Engineer: The target is a DUF4032 domain-containing protein from unclassified Verrucomicrobiota.

Target sequence: MKRAKTAADTLSDIALRRSAVYKEFLAEREEILKHKWLESEKAGHDIGYDKALLDWIMNHRDKWRNSYRRGAPPAGR

Starting nanobody, numbered sequentially along the chain: QVQLVESGGGLVQAGGSLRLSCAASGSISSFIYTGWYRQAPGKQRELVAAITSYGTTGYADSVKGRFTLSRDNAKNTVYLQMNSLKPEDTAVYYCNVYRLRDYWGQGTQVTVSS

Structure prediction before any mutation:
């Protein structure tokens, strides 16, 4: 007979999942800031966060997210 | 929790226009960005248009000059005006919003006949 999932097991799963989601969010934010810095150096002026964010979404995000997620620990640890 | 309701898809002749709507259950200005993706049969989902929380829009090269993304903060709705439609625009169109994570609508079918 399978053991019923306890409240502690459920909270542990939620905490782990939230940590992974938040880590990815922070990691992506740092990459956008790096992108902004690099493109601003090329341009010779601060291009601003909004322009960097848009360029990231349109041209870089999917590749970065695919690479990040392949390196992430398996869910449930 | 974010809920997205898409509407406006349908069948249209080449050269025609459609306007897609995406109504969000939360304030759309609080999302880092909102976008429209499309997926044709046998192809990967592609981003066609995005708008940042600052209101700046971007478009895939394949739709520039034909599609216009706009936002109505009072109605918590984003719109995709699609003009000069081509058969290659045929796809399921998905609304997407991002805050900490992505949230997706169920999609709306757009079919462009020649």
């Amino acid at each position: 007979m399978k053991r019923a999932k306890t409240a502690a097991d459920t909270l542990s799963d939620i905490a782990l999942r939230r940590s992974a989601v938040y880590k990815e969010f922070l990691a992506e934010r740092e990459e956008i800031l790096k992108h902004k810095w690099l493109e601003s150096e090329k341009a010779g002026h601060d291009i601003g966060y909004d322009k960097a964010l848009l360029d990231w979404i349109m041209n870089h995000r999917d590749k970065w997210r695919n690479s990040y997620r392949r390196g992430a620990p398996p869910a449930g640890r | 929790q974010v809920q997205l309701v898409e509407s406006g898809g349908g069948l249209v002749q080449a050269g025609g226009s459609l306007r897609l709507s995406c109504a969000a259950s939360g304030s759309i200005s609080s999302f880092i960005y909102t976008g429209w993706y499309r997926q044709a049969p046998g192809k990967q989902r592609e981003l066609v248009a995005a708008i940042t929380s600052y209101g700046t829009t971007g478009y895939a090269d394949s739709v520039k000059g034909r599609f216009t993304l706009s936002r109505d903060n009072a109605k918590n709705t984003v719109y995709l005006q699609m003009n000069s439609l081509k058969p290659e625009d045929t796809a399921v169109y998905y609304c997407n919003v991002y805050r900490l994570r992505d949230y997706w609508g169920q999609g709306t079918q757009v079919t462009v006949s020649s």

Analyst: All structures and effects on binding here are inferred from predictions rather than measured.

Engineer: Is Y33R+Y98F predicted to make the nanobody a weaker binder?

Analyst: Yes, much weaker, so the starting design remains the template. In CDR1, the binder's Tyr33 lies against target Ile57 and Arg61 and hydrogen-bonds to Arg61 and Arg65. Arg33 keeps only the Ile57 contact and puts positive charge beside Arg61, probably causing repulsion. In CDR3, Phe98 still meets target Phe25 and adds Arg61, while framework Tyr37 loses its hydrogen bond to that arginine.

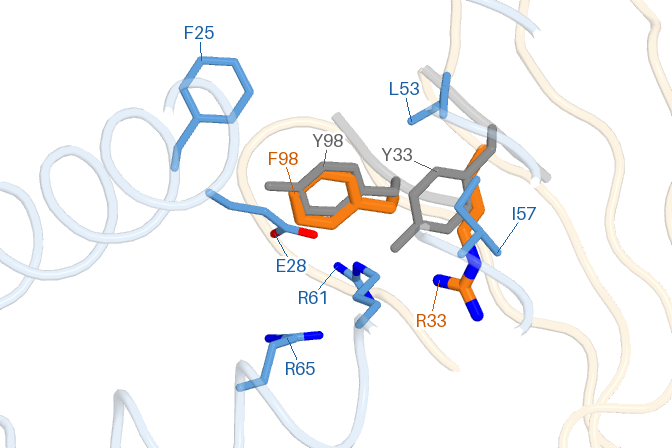
Y33R+Y98F near target Phe25, Ile57, Arg61 and Arg65, with old side chains gray, new ones orange and target residues blue. The close-ups each come from a single predicted structure, whose polar contacts are dashed; the text follows the consensus of the predictions, so the two can differ.

Engineer: How does T52N+Y54E affect the computed favourability of binding?

Analyst: It drops sharply, and no reliable binding pose emerges. In the template's CDR2, Thr52 hydrogen-bonds to target Asp50 and nestles against Leu53 and Leu54, while binder Tyr54 rests on that same aspartate. Glutamate could repel Asp50, and asparagine lacks threonine's methyl group for the leucines.

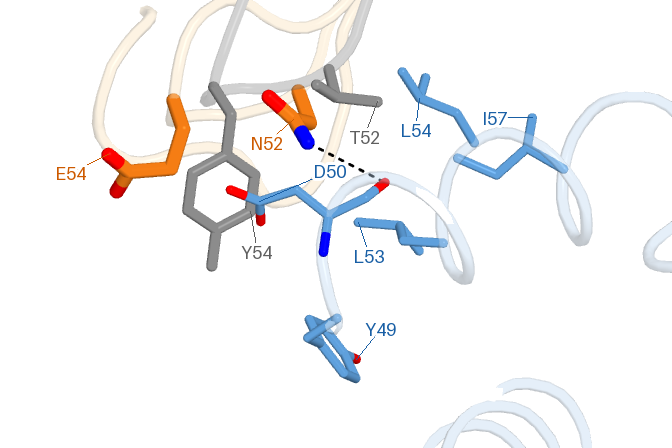
T52N+Y54E beside target Asp50, Leu53 and Leu54.

Engineer: Does T52A+Y98K give better predicted affinity than the template?

Analyst: No, poorer. Binder Ala52 loses the hydrogen bond to target Asp50 and the Leu53 contact, though the backbone of binder residues 54 to 56 now bonds to Asp50. Lys98 gives up tyrosine's contact with target Phe25 and brings positive charge near Arg65. Either change could outweigh the new bonds.

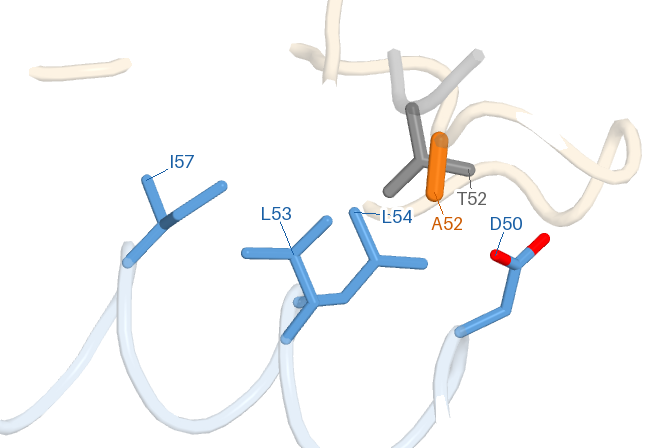
T52A among target Asp50, Leu53, Leu54 and Ile57.

Engineer: Tell me whether I32S+L100S affects binding.

Analyst: It seems to: predicted binding weakens. Binder Ile32 in CDR1 covers target Phe25 and Leu53, whereas serine only grazes Leu53. In CDR3, Leu100 touches target Tyr22 and Phe25, and serine keeps just Phe25. Two small polar residues probably leave this hydrophobic patch poorly covered.

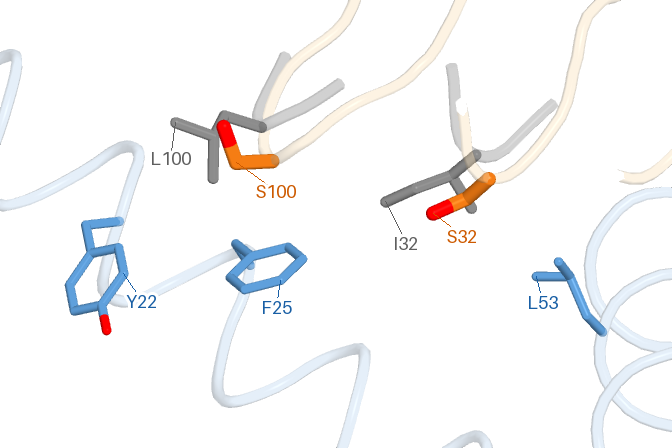
I32S+L100S facing target Tyr22, Phe25 and Leu53.

Engineer: Where does the T52N+D102A mutant stand relative to the template?

Analyst: Far behind in predicted binding, with no dependable placement on the target. Besides replacing binder Thr52, it removes Asp102, the CDR3 residue that forms salt bridges with target Arg61 and Arg65. Polar anchors at two separate sites change together, so their costs can't be separated.

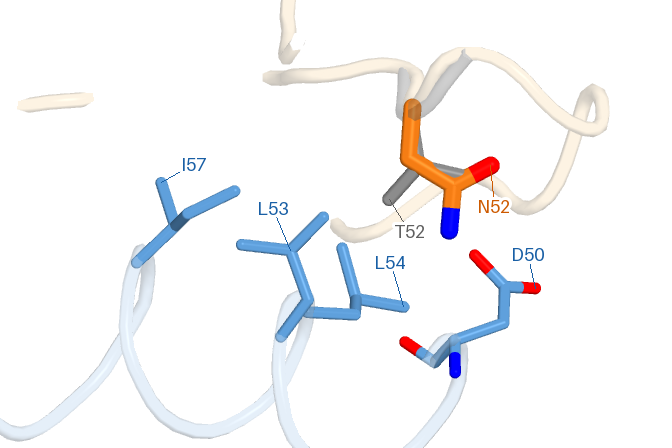
T52N overlaid on the template's pose, near target Asp50, Leu53 and Leu54.

Engineer: Is A50F+Y54H likely to hurt the interaction?

Analyst: Yes, it is predicted to. In CDR2, binder Ala50 only brushes target Leu54, Ile57 and Met58, and phenylalanine makes firmer contact with Ile57. Binder His54 stays against target Asp50 and adds a hydrogen bond. These apparent gains don't explain the decline.

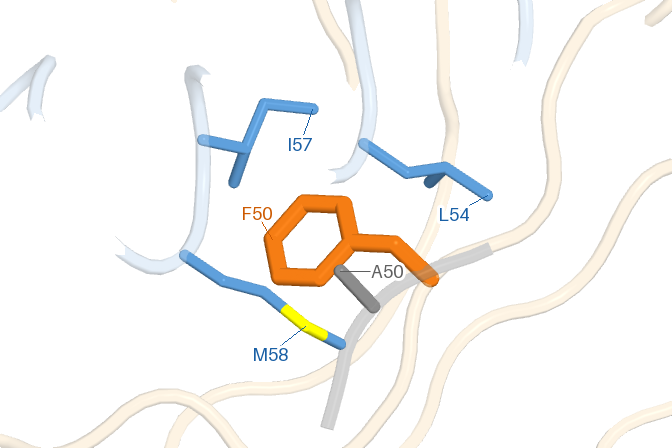
A50F opposite target Leu54, Ile57 and Met58.

Engineer: Should T52E+L100F make it a weaker binder?

Analyst: Yes, far weaker in the prediction, which finds no convincing pose. Binder Glu52 would put a negative charge where threonine hydrogen-bonds to target Asp50, a plausible source of repulsion. Phe100 would also need more room than leucine beside target Tyr22 and Phe25.

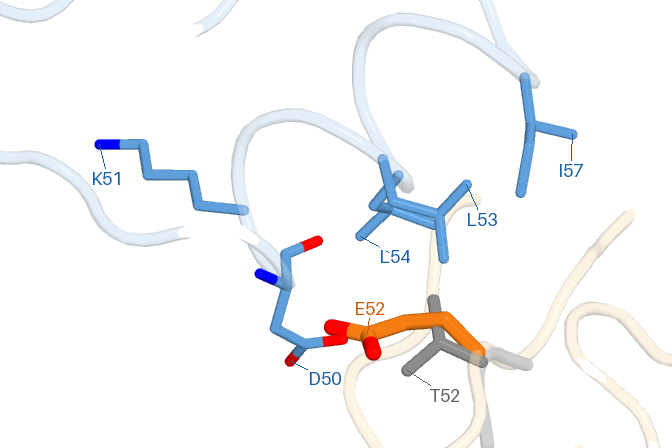
T52E superposed on the template's pose, near target Asp50, Lys51 and Leu54.

Engineer: What happens to the modelled favourability of binding with A50W+Y98W?

Analyst: It falls steeply, and the binding position becomes uncertain. Tryptophan replaces both the binder's tiny Ala50, facing target Leu54, Ile57 and Met58, and its Tyr98, against target Phe25. Crowding is a reasonable guess, though there is no trustworthy structure to show it.

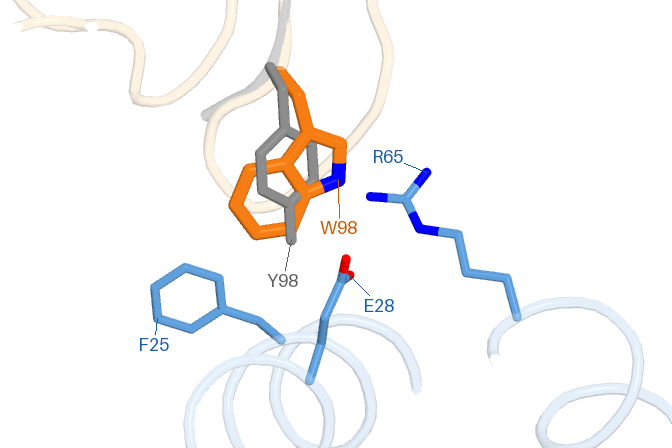
Y98W laid onto the template's pose, near target Phe25, Glu28 and Arg65.

Engineer: Would Y54Q+Y59H have better affinity than the template?

Analyst: Yes, better predicted affinity, and this mutant becomes the template. In CDR2, Gln54 rests on target Asp50 as tyrosine did, and His59 likewise only skims target Met58. Binder Thr56 gains contact with target Asp50 and Leu54, while Tyr33 no longer lies against target Arg61 but still hydrogen-bonds to it. CDR2 may sit more snugly, though neither substitution can be credited alone.

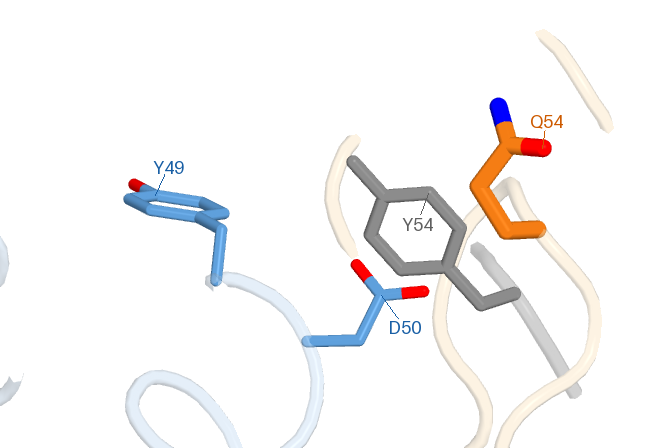
Y54Q next to target Tyr49 and Asp50.

Engineer: Does T57S+L100I affect how it binds?

Analyst: It doesn't appear to: predicted binding is about equal, so the template stays. Binder residue 57 in CDR2 is only just within reach of target Leu54 either way. Ile100 touches target Tyr22 as well as Phe25, where the current template's leucine meets only Phe25. That may offset the contacts lost between binder Thr52 and target Leu54, and binder Thr56 and target Asp50.

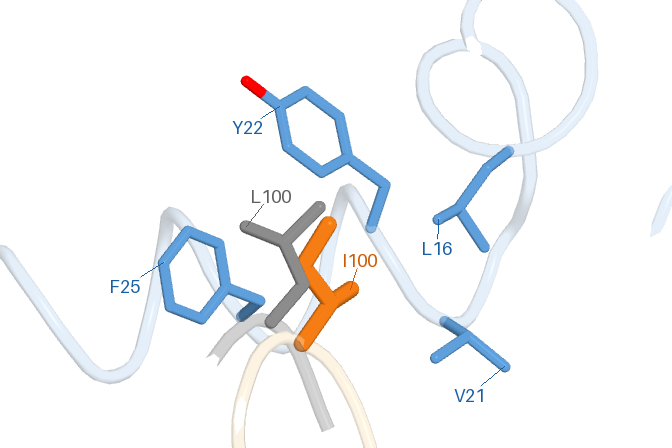
L100I beside target Val21, Tyr22 and Phe25.

Engineer: How does Y33F+L100P compare with the template?

Analyst: Roughly level in predicted binding, and it isn't carried forward. Binder Phe33 loses tyrosine's Leu53 contact and its hydrogen bond to target Arg61, and Tyr37 loses its bond too. However, Phe33 stays on target Ile57, and both it and binder Tyr98 now lean on Arg61. Pro100 keeps the contact with target Phe25. Rings lying against the arginine may make up for the missing bonds.

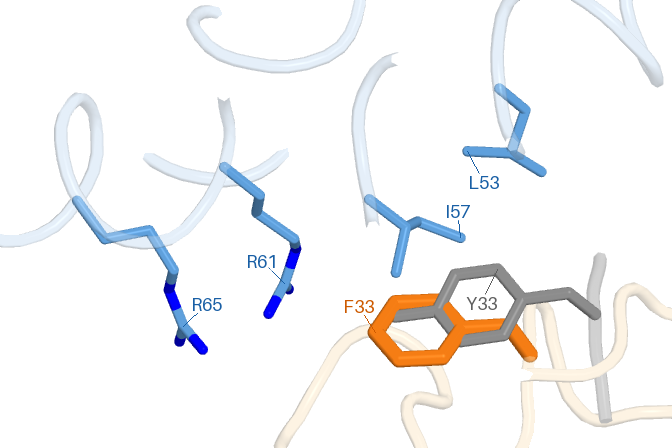
Y33F near target Leu53, Ile57, Arg61 and Arg65.

Engineer: Could I32L+T52N harm the interaction?

Analyst: Yes, it is expected to do so badly, leaving no credible pose. Binder Leu32 stays hydrophobic but changes the shape presented to target Phe25 and Leu53. Asn52 has now featured in large declines with different partners, which suggests it cannot reproduce threonine's fit against target Asp50 and Leu54.

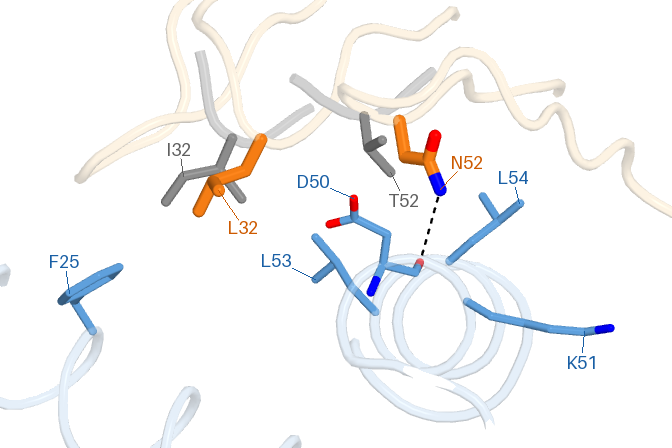
I32L+T52N near target Phe25, Asp50, Leu53 and Leu54.

Engineer: Does T52R+T56L make for a weaker binder?

Analyst: Yes, predicted binding is much weaker, with no well-defined complex. Both CDR2 threonines hydrogen-bond to target Asp50 and touch Leu54 in the template. Arginine might seem a natural partner for aspartate, but it may be too long for this spot, and leucine's side chain cannot hydrogen-bond.

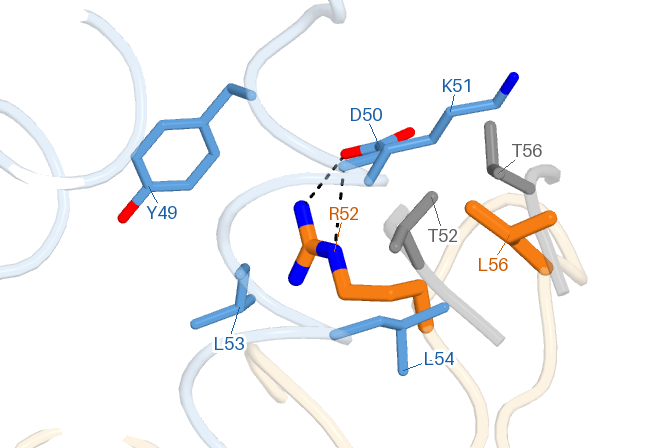
T52R+T56L around target Asp50, Lys51 and Leu54.

Engineer: How does the predicted favourability of binding respond to I32P+R99K?

Analyst: It goes down a long way. Binder Pro32 leaves target Phe25 and scarcely reaches Leu53, and it may also constrain CDR1. In CDR3, Arg99 has only a marginal contact with Phe25, and lysine has no consistent contact with the target. Losing isoleucine's hydrophobic cover seems the likelier cause.

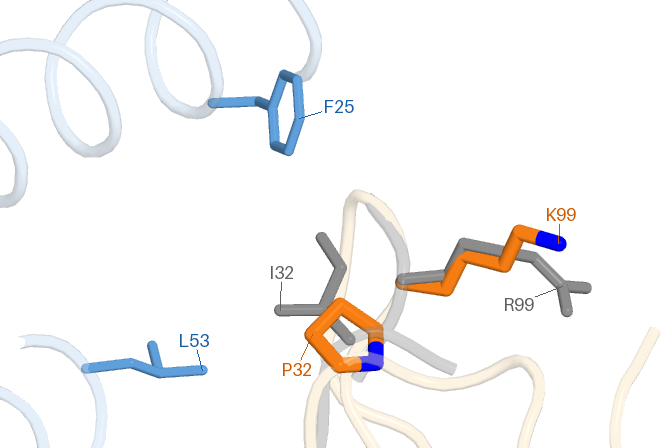
I32P+R99K near target Phe25 and Leu53.

Engineer: Does Y33R+L100V improve on the template's affinity?

Analyst: No, predicted affinity is far poorer, and the pose is unresolved. Arginine again replaces the binder ring that sits on target Ile57 and bonds to Arg61. Valine shortens the binder's reach toward target Phe25, but since mutants with isoleucine or proline there hold level, Arg33 is the stronger suspect.

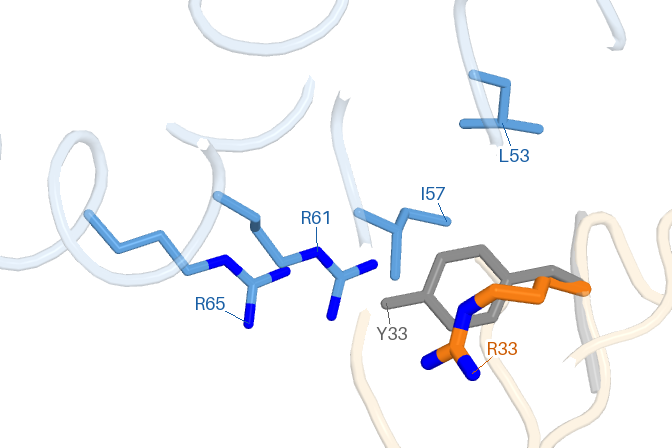
Y33R facing target Ile57, Arg61 and Arg65.

Engineer: Tell me whether Y33V+T52R changes binding.

Analyst: It seems to: modelled binding weakens greatly, without a reliable pose. Binder Val33 offers neither a ring nor a hydrogen bond to target Arg61, so positive charge may not be the only hazard at that position. But Arg52 also replaces the binder's compact threonine at target Asp50 and could account for the drop itself.

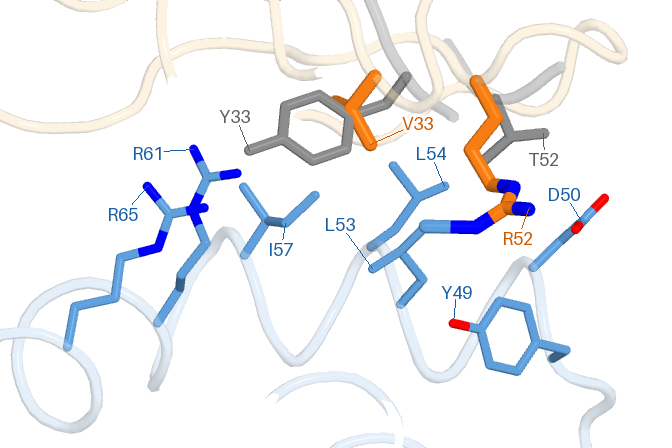
Y33V+T52R near target Asp50, Leu54, Ile57 and Arg61.

Engineer: Where does Y33K+G58N stand against the template?

Analyst: Well behind, by a large predicted margin, and its placement is uncertain. Binder Lys33 would swap the ring for a positive charge near target Arg61. In CDR2, Gly58 lightly touches target Leu54 and Met58, and asparagine adds polar bulk toward that hydrophobic surface. Both could contribute.

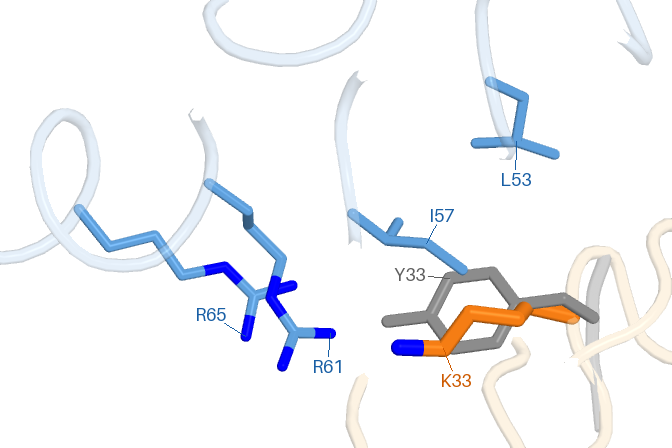
Y33K placed on the template's pose, near target Ile57, Arg61 and Arg65.

Engineer: Is I32R+H59Y likely to hurt the interaction?

Analyst: Yes, the prediction says so. Binder Arg32 still reaches target Phe25 but loses Leu53, and a charged group probably suits that patch less than isoleucine does. Restoring binder Tyr59 leaves the faint contact with target Met58 unchanged, though it could also undo part of the earlier gain.

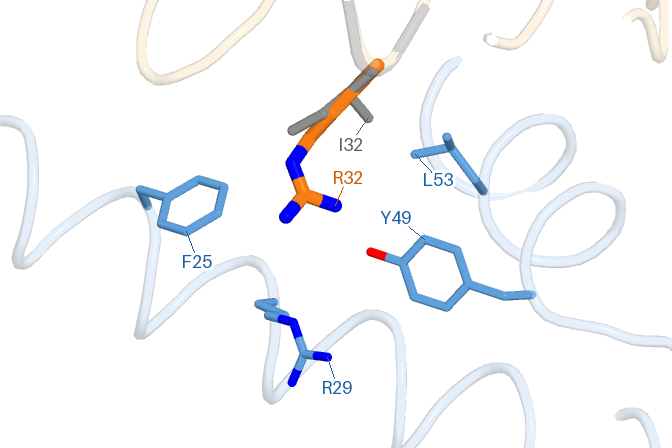
I32R among target Phe25, Arg29, Tyr49 and Leu53.

Engineer: Would Y33H+T56A weaken binding?

Analyst: No, it is predicted to strengthen it, and this mutant becomes the template. Binder His33 gives up target Leu53 but keeps Ile57, and both lies against Arg61 and hydrogen-bonds to it, perhaps an advantage of a small, usually neutral ring. Ala56 retains target Leu54 while losing threonine's contact and hydrogen bond with Asp50. Binder Tyr37 also loses its bond to Arg61. The pair improves despite these losses, and neither substitution is tested alone.

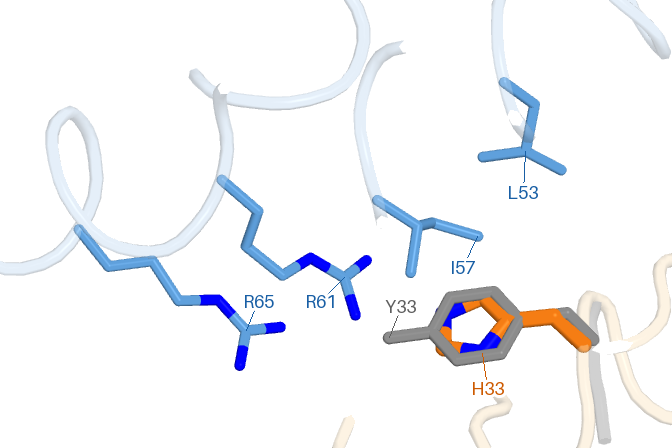
Y33H beside target Leu53, Ile57, Arg61 and Arg65.

Engineer: Which design comes out best overall?

Analyst: The one carrying Y33H+Y54Q+T56A+Y59H. It is predicted to bind better than the starting design, with moderate confidence in its interface.

Its sequence is: QVQLVESGGGLVQAGGSLRLSCAASGSISSFIHTGWYRQAPGKQRELVAAITSQGATGHADSVKGRFTLSRDNAKNTVYLQMNSLKPEDTAVYYCNVYRLRDYWGQGTQVTVSS

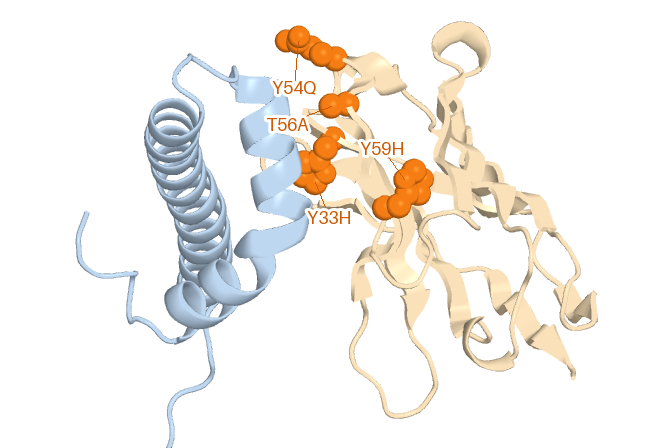
The whole final complex, with the target pale blue, the binder pale orange and side chains that differ from the start as orange spheres.

Engineer: What does this target want from a binder?

Analyst: The predictions favour hydrophobic cover of its helical face, with a few well-placed polar anchors. Binder Ile32 covers target Phe25 and Leu53, while Tyr98 and Leu100 also meet Phe25, with isoleucine or proline apparently tolerated at 100. Framework Leu47 covers target Ile57 and Met58.

At binder position 52 they favour threonine, which bonds to target Asp50 while touching Leu53 and Leu54. Every mutant replacing it or Ile32 falls behind. Binder Gln54 and Ala56 fit alongside, so a hydrogen bond from 56 appears dispensable. Position 33 suits an uncharged ring against target Ile57 and Arg61, with histidine in the best design, and binder Asp102 supplies a salt bridge to target Arg65.

They disfavour positive charge at binder positions 33 and 98, near the target's arginines, acidic residues facing target Asp50, and large rings at binder position 50. Since all substitutions come in pairs, these preferences remain inferences.